The target was the DUF982 domain-containing protein from Mesorhizobium sp. Root552.

Target sequence: MGVPFVAAEVIMKLFSTSIWVKDVEFGVRPLGSLEEAQLFLDEWPQDRRGPFYYLAAQAIGIAQREQIRPDEARDALVAFLENEGILAEATIVL

Starting nanobody, numbered sequentially along the chain: QVQLQESGGGLVQAGGSLRLSCAASGNISSGSIMGWYRQAPGKEREFVAAITRVGLTQYADSVKGRFTISRDNAKNTVYLQMNSLKPEDTAVYYCASRRQQYWGQGTQVTVSS

Backbone model:
């Protein structure tokens, strides 16, 4: 008897709306979940991790532990992206 | 449009305390991160503290353990309790909201030795 299967979307915690991030390779890219946000933050250069980075990382981590809602962590992530000048408008994808 | 008004600055002796307030008016969207920055004469503006709507905080290393940021969401007001003040804390303190383009006019804090 194996371990029960858990569908990927059950373990992903979604933002109510995606965050659009400016990207040198693709123009813009979406962050739609706590997992995508965590991966983005994990790859952020260590020498560019200021107070808003750590606020966002803290909020994402707490949200993944279900201590706050995903959208409450989304707010801190948006502030970090805005502080870094890479927050994009969704309507410019064309 | 957001308007921010700081208050509570003044002259205090080293080791003393002050409490700054920042009243926000206008349409502050959900998720607004509020914070404090300061600028001493001849220096660049520097980050002091930030707080999320749900109360998560971050501080500059130079103020950790001495300053406490808090907010009252019902009053749209953010506070900075400054304890164990040092002459190096002398600056104009600015309240800011998440888009950085919303700044208050600043309040002077002067700490005498």
């Amino acid at each position: 008897m194996g371990v029960p299967f858990v569908a990927a979307e059950v373990i992903m915690k979604l933002f109510s709306t995606s965050i659009w991030v400016k990207d040198v390779e693709f123009g813009v890219r979406p962050l739609g979940s706590l997992e995508e946000a965590q991966l983005f933050l994990d790859e952020w250069p260590q020498d560019r991790r200021g107070p808003f980075y750590y606020l966002a990382a803290q909020a994402i981590g707490i949200a993944q532990r279900e201590q706050i809602r995903p959208d409450e962590a989304r707010d801190a992530l948006v502030a970090f992206l805005e502080n870094e000048g890479i927050l994009a408008e969704a309507t410019i994808v064309l | 449009q957001v308007q921010l008004q700081e208050s509570g600055g003044g002259l205090v002796q080293a080791g003393g305390s002050l409490r700054l307030s920042c009243a926000a008016s206008g349409n502050i969207s959900s998720g607004s991160i509020m914070g404090w920055y300061r600028q001493a004469p001849g220096k660049e503006r520097e980050f002091v503290a930030a707080i999320t709507r749900v109360g998560l905080t971050q501080y500059a290393d130079s103020v950790k353990g001495r300053f406490t940021i808090s907010r009252d969401n019902a009053k749209n007001t953010v506070y900075l309790q400054m304890n164990s003040l040092k002459p190096e804390d002398t600056a104009v303190y600015y309240c800011a909201s998440r888009r950085q383009q919303y700044w208050g006019q600043g309040t002077q804090v002067t700490v005498s030795s």

All structures and changes in binding described here came from computation, not measurement.

## Mutant 1

We began with p.Leu56Ile + p.Gln58Glu in the binder's CDR2. Leu56 had rested on the target's Gln58, Ala59 and Ile62, and the binder's Gln58 on Tyr54 and Leu55. Predicted affinity rose, making this the working design. Ile56 kept the same partners, while Glu58 added the target's Pro51 and a hydrogen bond to its Gln58. The binder's Thr57 backbone and Arg98 also gained hydrogen bonds, suggesting a better-seated interface.

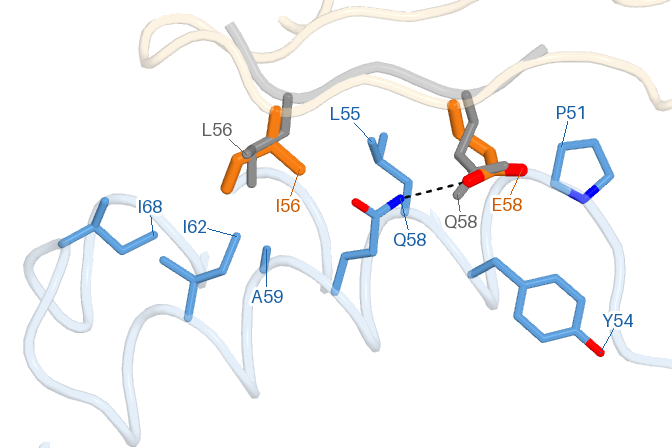
The changes p.Leu56Ile + p.Gln58Glu beside target Leu55, Gln58 and Ile62, with old side chains gray, new ones orange and target residues blue. The close-ups each come from a single predicted structure, whose polar contacts are dashed; the text follows the consensus of the predictions, so the two can differ.

## Mutant 2

In CDR3, p.Arg99Lys replaced an arginine that lay against the target's Val78. Computed binding stayed about level, and the working design stood. Lys99 leaned on the target's Glu82, and the binder's Arg98 lost its hydrogen bond to Asn83. Either positive side chain seemed to serve here.

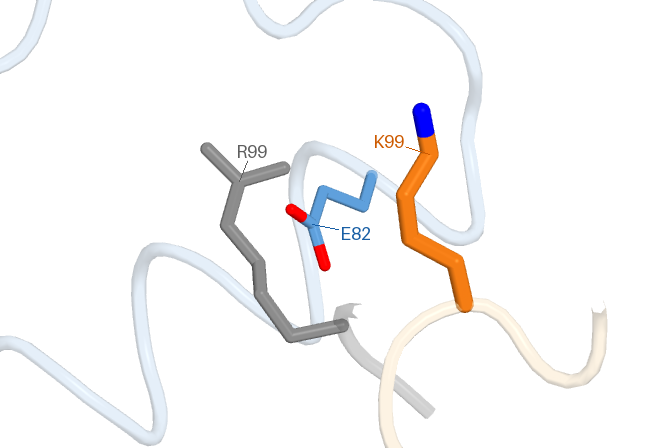
The change p.Arg99Lys near target Glu82, with the old binder overlaid on the new pose.

## Mutant 3

Next came p.Gly31Tyr + p.Ile56Phe + p.Arg98Leu. Gly31, in CDR1, had grazed the target's Asp75, Ile56 had covered its Gln58, Ala59 and Ile62, and Arg98 had contacted Phe52 and hydrogen-bonded to Asn83. The calculation strongly disfavored the mutant, which was dropped. No reliable pose emerged. The two new rings may have crowded the interface, but no change was tested alone.

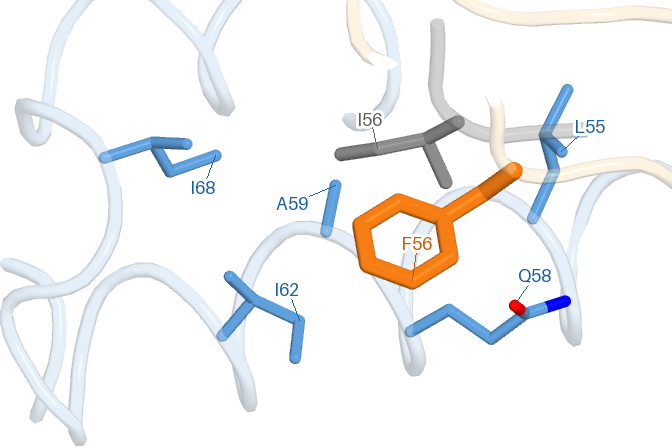
The change p.Ile56Phe near target Gln58, Ala59 and Ile62.

## Mutant 4

The set p.Ile56Val + p.Arg98Pro + p.Arg99Gly altered that same isoleucine and both CDR3 arginines, which had reached the target's Phe52, Asn83 and Val78. Computed binding went up, and all three changes were carried forward. Val56 still met the target's Ala59 and Ile62, Pro98 sat on Phe52, and Gly99 brushed Glu82. The arginines were apparently dispensable, perhaps because a compact, rigid proline suited the aromatic surface.

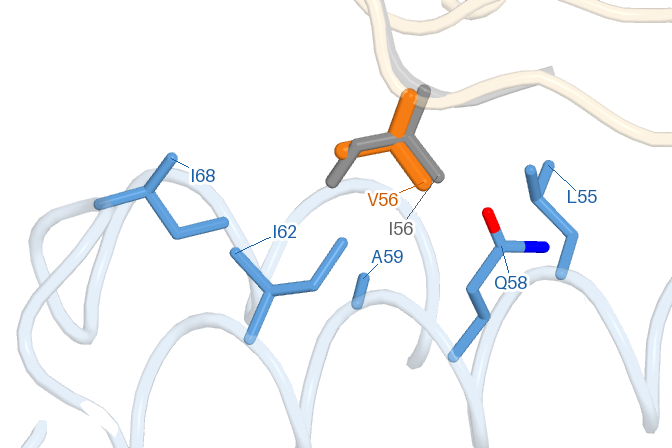
The change p.Ile56Val near target Ala59 and Ile62.

## Mutant 5

With p.Ile33Phe + p.Val56Gly, two hydrophobic contacts were altered: CDR1's Ile33 on the target's Leu55, Ala76 and Ala79, and Val56 on its Ala59 and Ile62. The pair was predicted to be very damaging and was discarded. The binder could not be placed with confidence. Phenylalanine may have overfilled one site while glycine left the other bare.

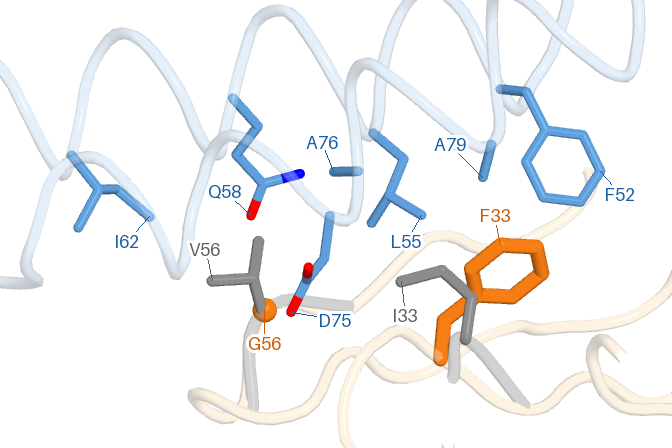
The changes p.Ile33Phe + p.Val56Gly, overlaid on the earlier pose, near target Leu55, Ile62 and Ala79.

## Mutant 6

At the same two nonpolar contacts, p.Ile33Asn + p.Val56Gln introduced amides. Predicted affinity fell sharply, so the working design remained. Again there was no dependable pose. Burying an amide costs its hydrogen bonds to water, which these largely hydrocarbon patches probably could not repay.

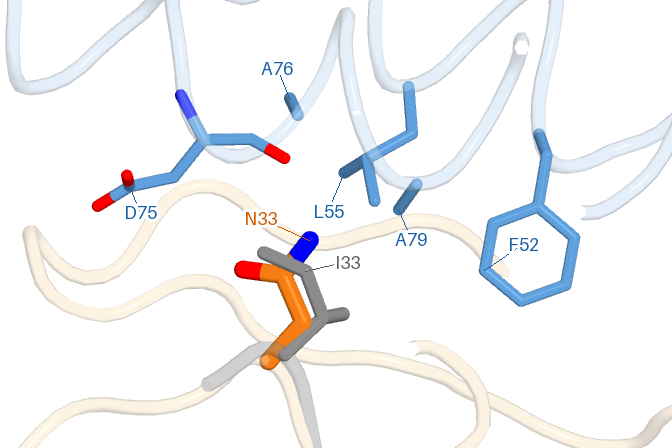
The change p.Ile33Asn, overlaid on the earlier pose, near target Leu55, Ala76 and Ala79.

## Mutant 7

Then came p.Thr57Pro + p.Glu58Lys + p.Gly99His. Thr57, through its backbone, and Glu58 had both hydrogen-bonded to the target's Gln58. Glu58 had also lain along Pro51, Tyr54 and Leu55, and Gly99 had skimmed Glu82. The combination was expected to hurt badly and was set aside. No convincing complex formed. Proline lacks a backbone NH and could have disturbed the bonding, though the charge reversal or the histidine might also have mattered.

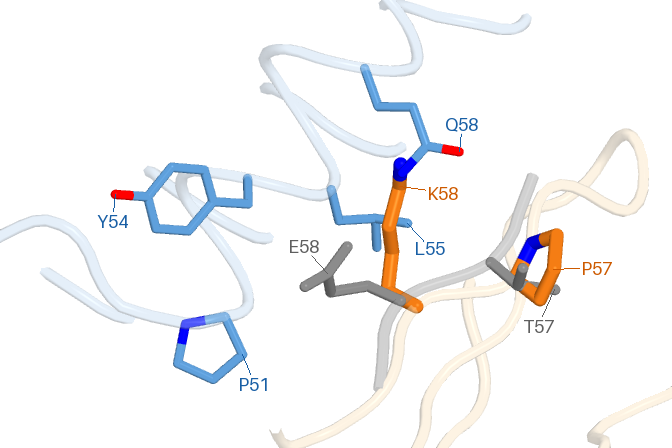
The changes p.Thr57Pro + p.Glu58Lys, overlaid on the earlier pose, near target Tyr54, Leu55 and Gln58.

## Mutant 8

In CDR2, p.Arg53Ser + p.Val54Tyr + p.Thr57Tyr replaced Arg53, salt-bridged to the target's Asp75, Val54, resting on its Ile68 and Glu72, and Thr57, bonded to its Gln58. Predicted affinity hardly moved, and none was kept. Ser53 made no lasting contact and Tyr57 only glancing ones, but Tyr54 took over the target's Ala59 and Ile62 from Val56. The binder's Ser30 and Ile33 gained hydrogen bonds to Glu72 and Asp75, respectively, so gains plausibly balanced losses.

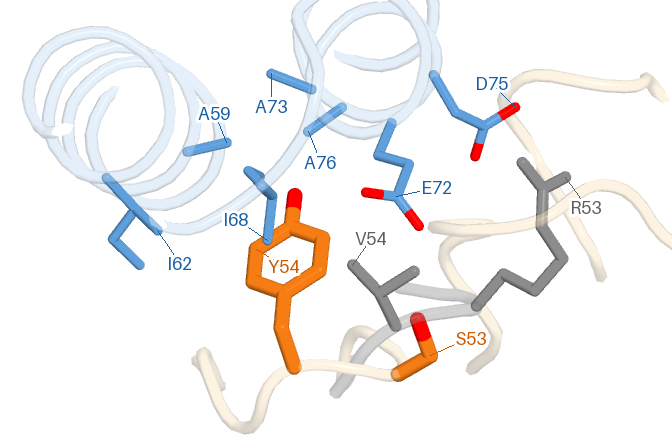
The changes p.Arg53Ser + p.Val54Tyr near target Ile62, Ile68, Glu72 and Asp75.

## Mutant 9

The single change p.Ser32Lys replaced a CDR1 serine with no consistent target partner. The calculation favored it, and it joined the working design. Lys32 reached the target's Asp75. A long, positive side chain likely suited this acidic stretch, which also carried Glu72 and Glu82.

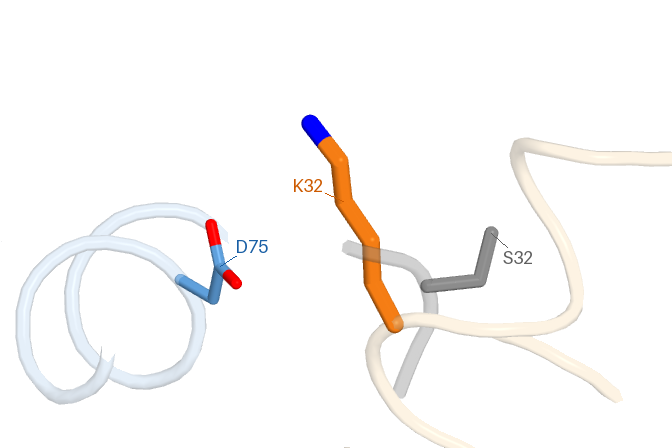
The change p.Ser32Lys near target Asp75.

## Mutant 10

We then examined p.Ile33Val + p.Val56Ile + p.Gln101Lys. Ile33 had been touching the target's Asp75, Ala76 and Ala79, and Val56 its Gln58, Ala59 and Ile62, while CDR3's Gln101 had no regular partner. The trio was predicted to be advantageous and became the working design. Val33 met the target's Leu55 and Ala79, Ile56 kept valine's partners, and Lys101 stayed unengaged. The binder's Ala50 gained Phe52, but Glu58 lost its hydrogen bond. These contacts did not clearly explain the gain; a subtler fit or the added positive charge may have contributed.

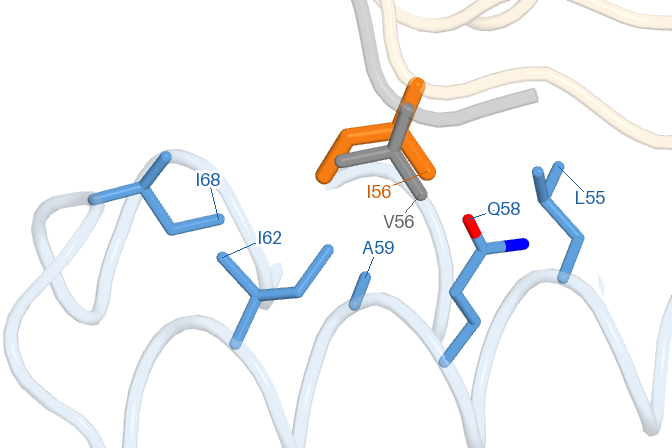
The change p.Val56Ile near target Gln58, Ala59 and Ile62.

## Mutant 11

Two CDR2 threonines gave way in p.Thr52Leu + p.Thr57Ile. The first had rested on the target's Leu55, and the second had made the backbone bond to its Gln58. Computed binding went down, and the threonines stayed. Ile57 preserved that bond and Leu52 added the target's Ala76, but the binder's Val33 lost Leu55 and Arg53 lost its salt bridge. The extra bulk may have displaced these neighbors.

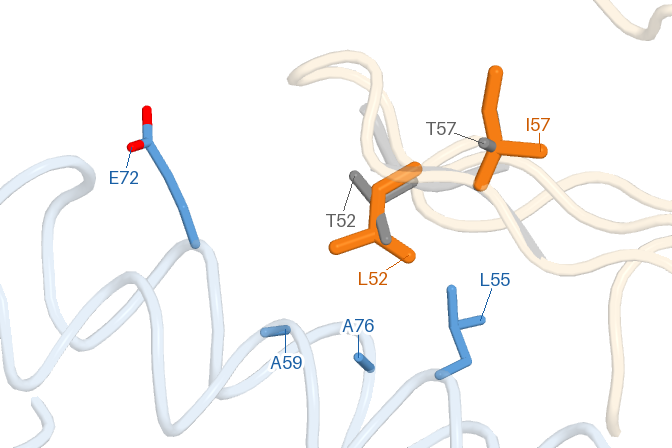
The changes p.Thr52Leu + p.Thr57Ile near target Leu55 and Ala76.

## Mutant 12

In p.Gly31Val + p.Arg53Lys + p.Val54Asp, all three sites faced target acids: Gly31 had grazed Asp75, Arg53 had paired with it, and Val54 had touched Glu72. Predicted affinity fell steeply, and the mutant was abandoned. The pose shifted, with Val31 making no steady contact and Lys53 scarcely reaching Asp75. Asp54 sat close to the target's Glu72 and Asp75, making charge repulsion a likely contributor.

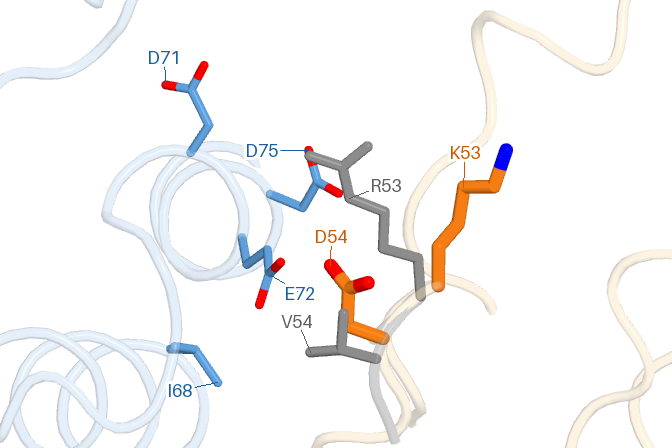
The changes p.Arg53Lys + p.Val54Asp near target Glu72 and Asp75.

## Mutant 13

On its own, p.Gly31Asp replaced the glycine that skimmed the target's Asp75. It was predicted to be tolerated, without real gain, and was not retained. Asp31 lay near that like charge, but perhaps remained exposed enough for water to screen it.

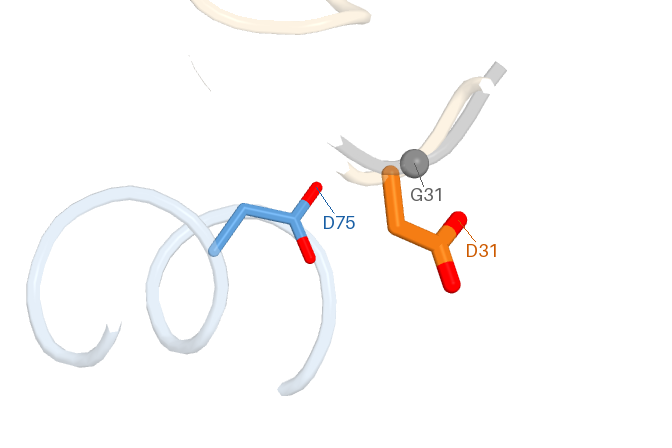
The change p.Gly31Asp near target Asp75.

## Mutant 14

The set p.Ser30Leu + p.Met34Val + p.Glu58Gln altered two CDR1 residues without steady contacts, plus Glu58, which lay on the target's Pro51 and Leu55. Computed binding was essentially unchanged, as was the working design. Leu30 and Val34 found no partners. The binder's Gln58 met Tyr54 and Leu55 and hydrogen-bonded to the target's Gln58, while Thr57's bond disappeared. Position 58 apparently did not need a negative charge.

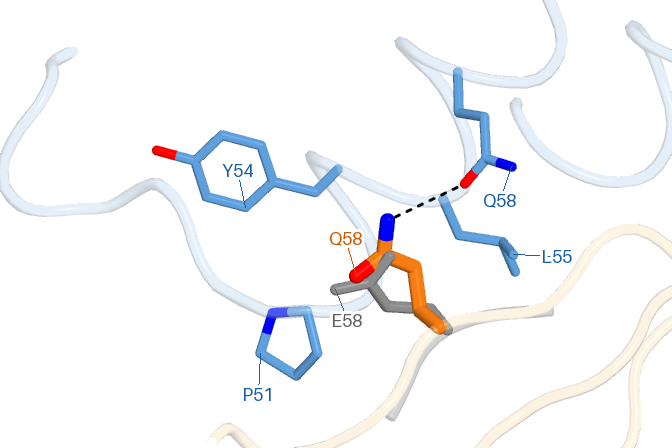
The change p.Glu58Gln near target Tyr54, Leu55 and Gln58.

## Mutant 15

With p.Gly31Asn + p.Thr52Gln + p.Ile56Phe, larger residues replaced Gly31 by the target's Asp75, Thr52 on its Leu55, and Ile56 on its Gln58, Ala59 and Ile62. The mutant was heavily disfavored by the calculation and left behind. Its placement was uncertain. Phe56 had also appeared in mutant 3, hinting at a size limit, though it was never isolated.

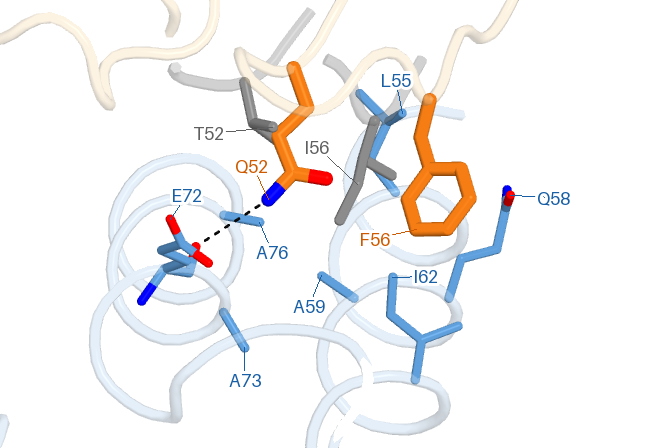
The changes p.Thr52Gln + p.Ile56Phe near target Leu55, Ala59 and Ile62.

## Mutant 16

The pair p.Gly31Asp + p.Val33Phe revisited the glycine beside the target's Asp75 and the valine on its Leu55 and Ala79. It was predicted to be severely damaging and was not adopted. No trustworthy pose was found. Since Asp31 alone had been neutral, Phe33 was the probable cause, its ring presumably too large for the site.

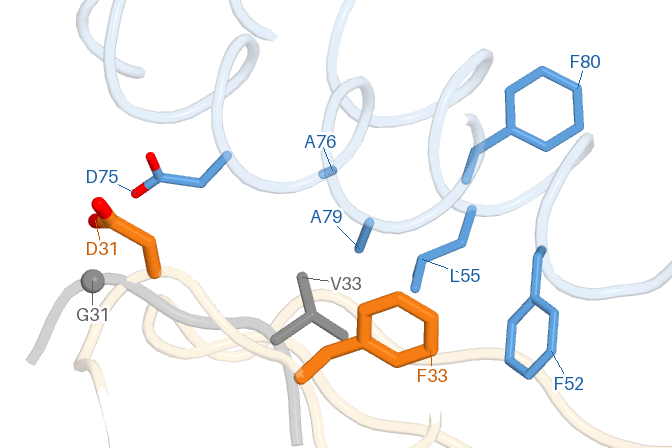
The changes p.Gly31Asp + p.Val33Phe near target Leu55, Asp75 and Ala79.

## Mutant 17

In p.Gly31Lys + p.Val33Lys + p.Pro98Trp, those two residues changed along with Pro98, which had rested on the target's Phe52 and Ala79. Computed binding dropped a long way, and the working design held. The binder took a different pose. Trp98 covered the target's Phe52, Ala76 and Ala79, Lys33 only brushed Leu55, Gln58 and Ile62, and Lys31 had no stable partner. The tryptophan may have claimed the space that a charged residue 33 could not comfortably fill.

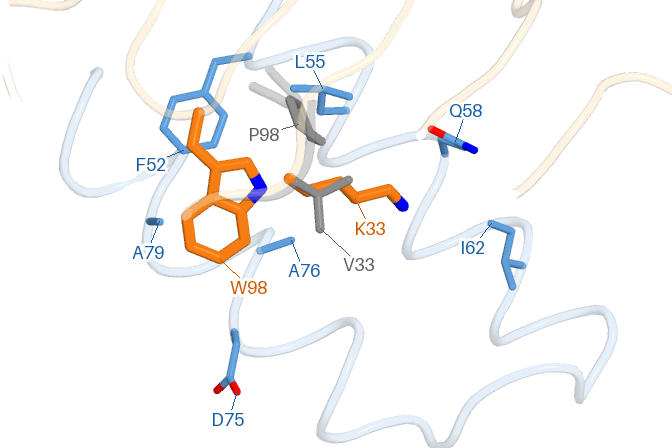
The changes p.Val33Lys + p.Pro98Trp near target Phe52, Leu55 and Ala79, with the old binder overlaid on the new pose.

## The overall design

The best design was mutant 10, with a confidently modelled interface and predicted binding far above the start. It carried p.Ser32Lys + p.Ile33Val + p.Leu56Ile + p.Gln58Glu + p.Arg98Pro + p.Arg99Gly + p.Gln101Lys.

Final sequence: QVQLQESGGGLVQAGGSLRLSCAASGNISSGKVMGWYRQAPGKEREFVAAITRVGITEYADSVKGRFTISRDNAKNTVYLQMNSLKPEDTAVYYCASPGQKYWGQGTQVTVSS

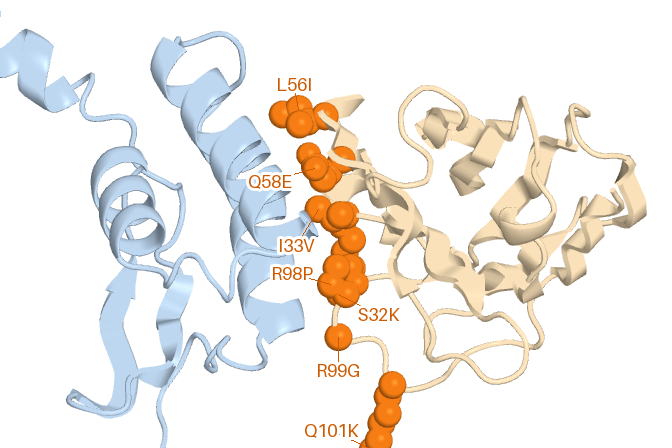
The final complex, with the target pale blue, the binder pale orange and side chains that differ from the start as orange spheres.

## What the target wanted

The predictions favored compact hydrophobic side chains against the target's helices: valine or isoleucine at binder position 33, over Leu55 and Ala79, and at 56, over Ala59 and Ile62. The binder's Tyr37, Phe47, Ala50 and Pro98 surrounded the target's Phe52. Its Thr52 and Glu58 covered Leu55, with glutamine also acceptable at 58, and its Thr57 backbone bonded to the target's Gln58.

Along the target's acidic stretch, the calculation favored positive charge. In the final model the binder's Lys32 paired with Glu82, and Arg53 with Asp75, although that arginine could be lost when other contacts compensated.

The predictions argued against phenylalanine or polar residues at binder positions 33 and 56, glycine at 56, more bulk at 52, aspartate at 54, and proline at 57 together with lysine at 58. Most of these warnings came from combined changes, so the individual culprits remained inferences.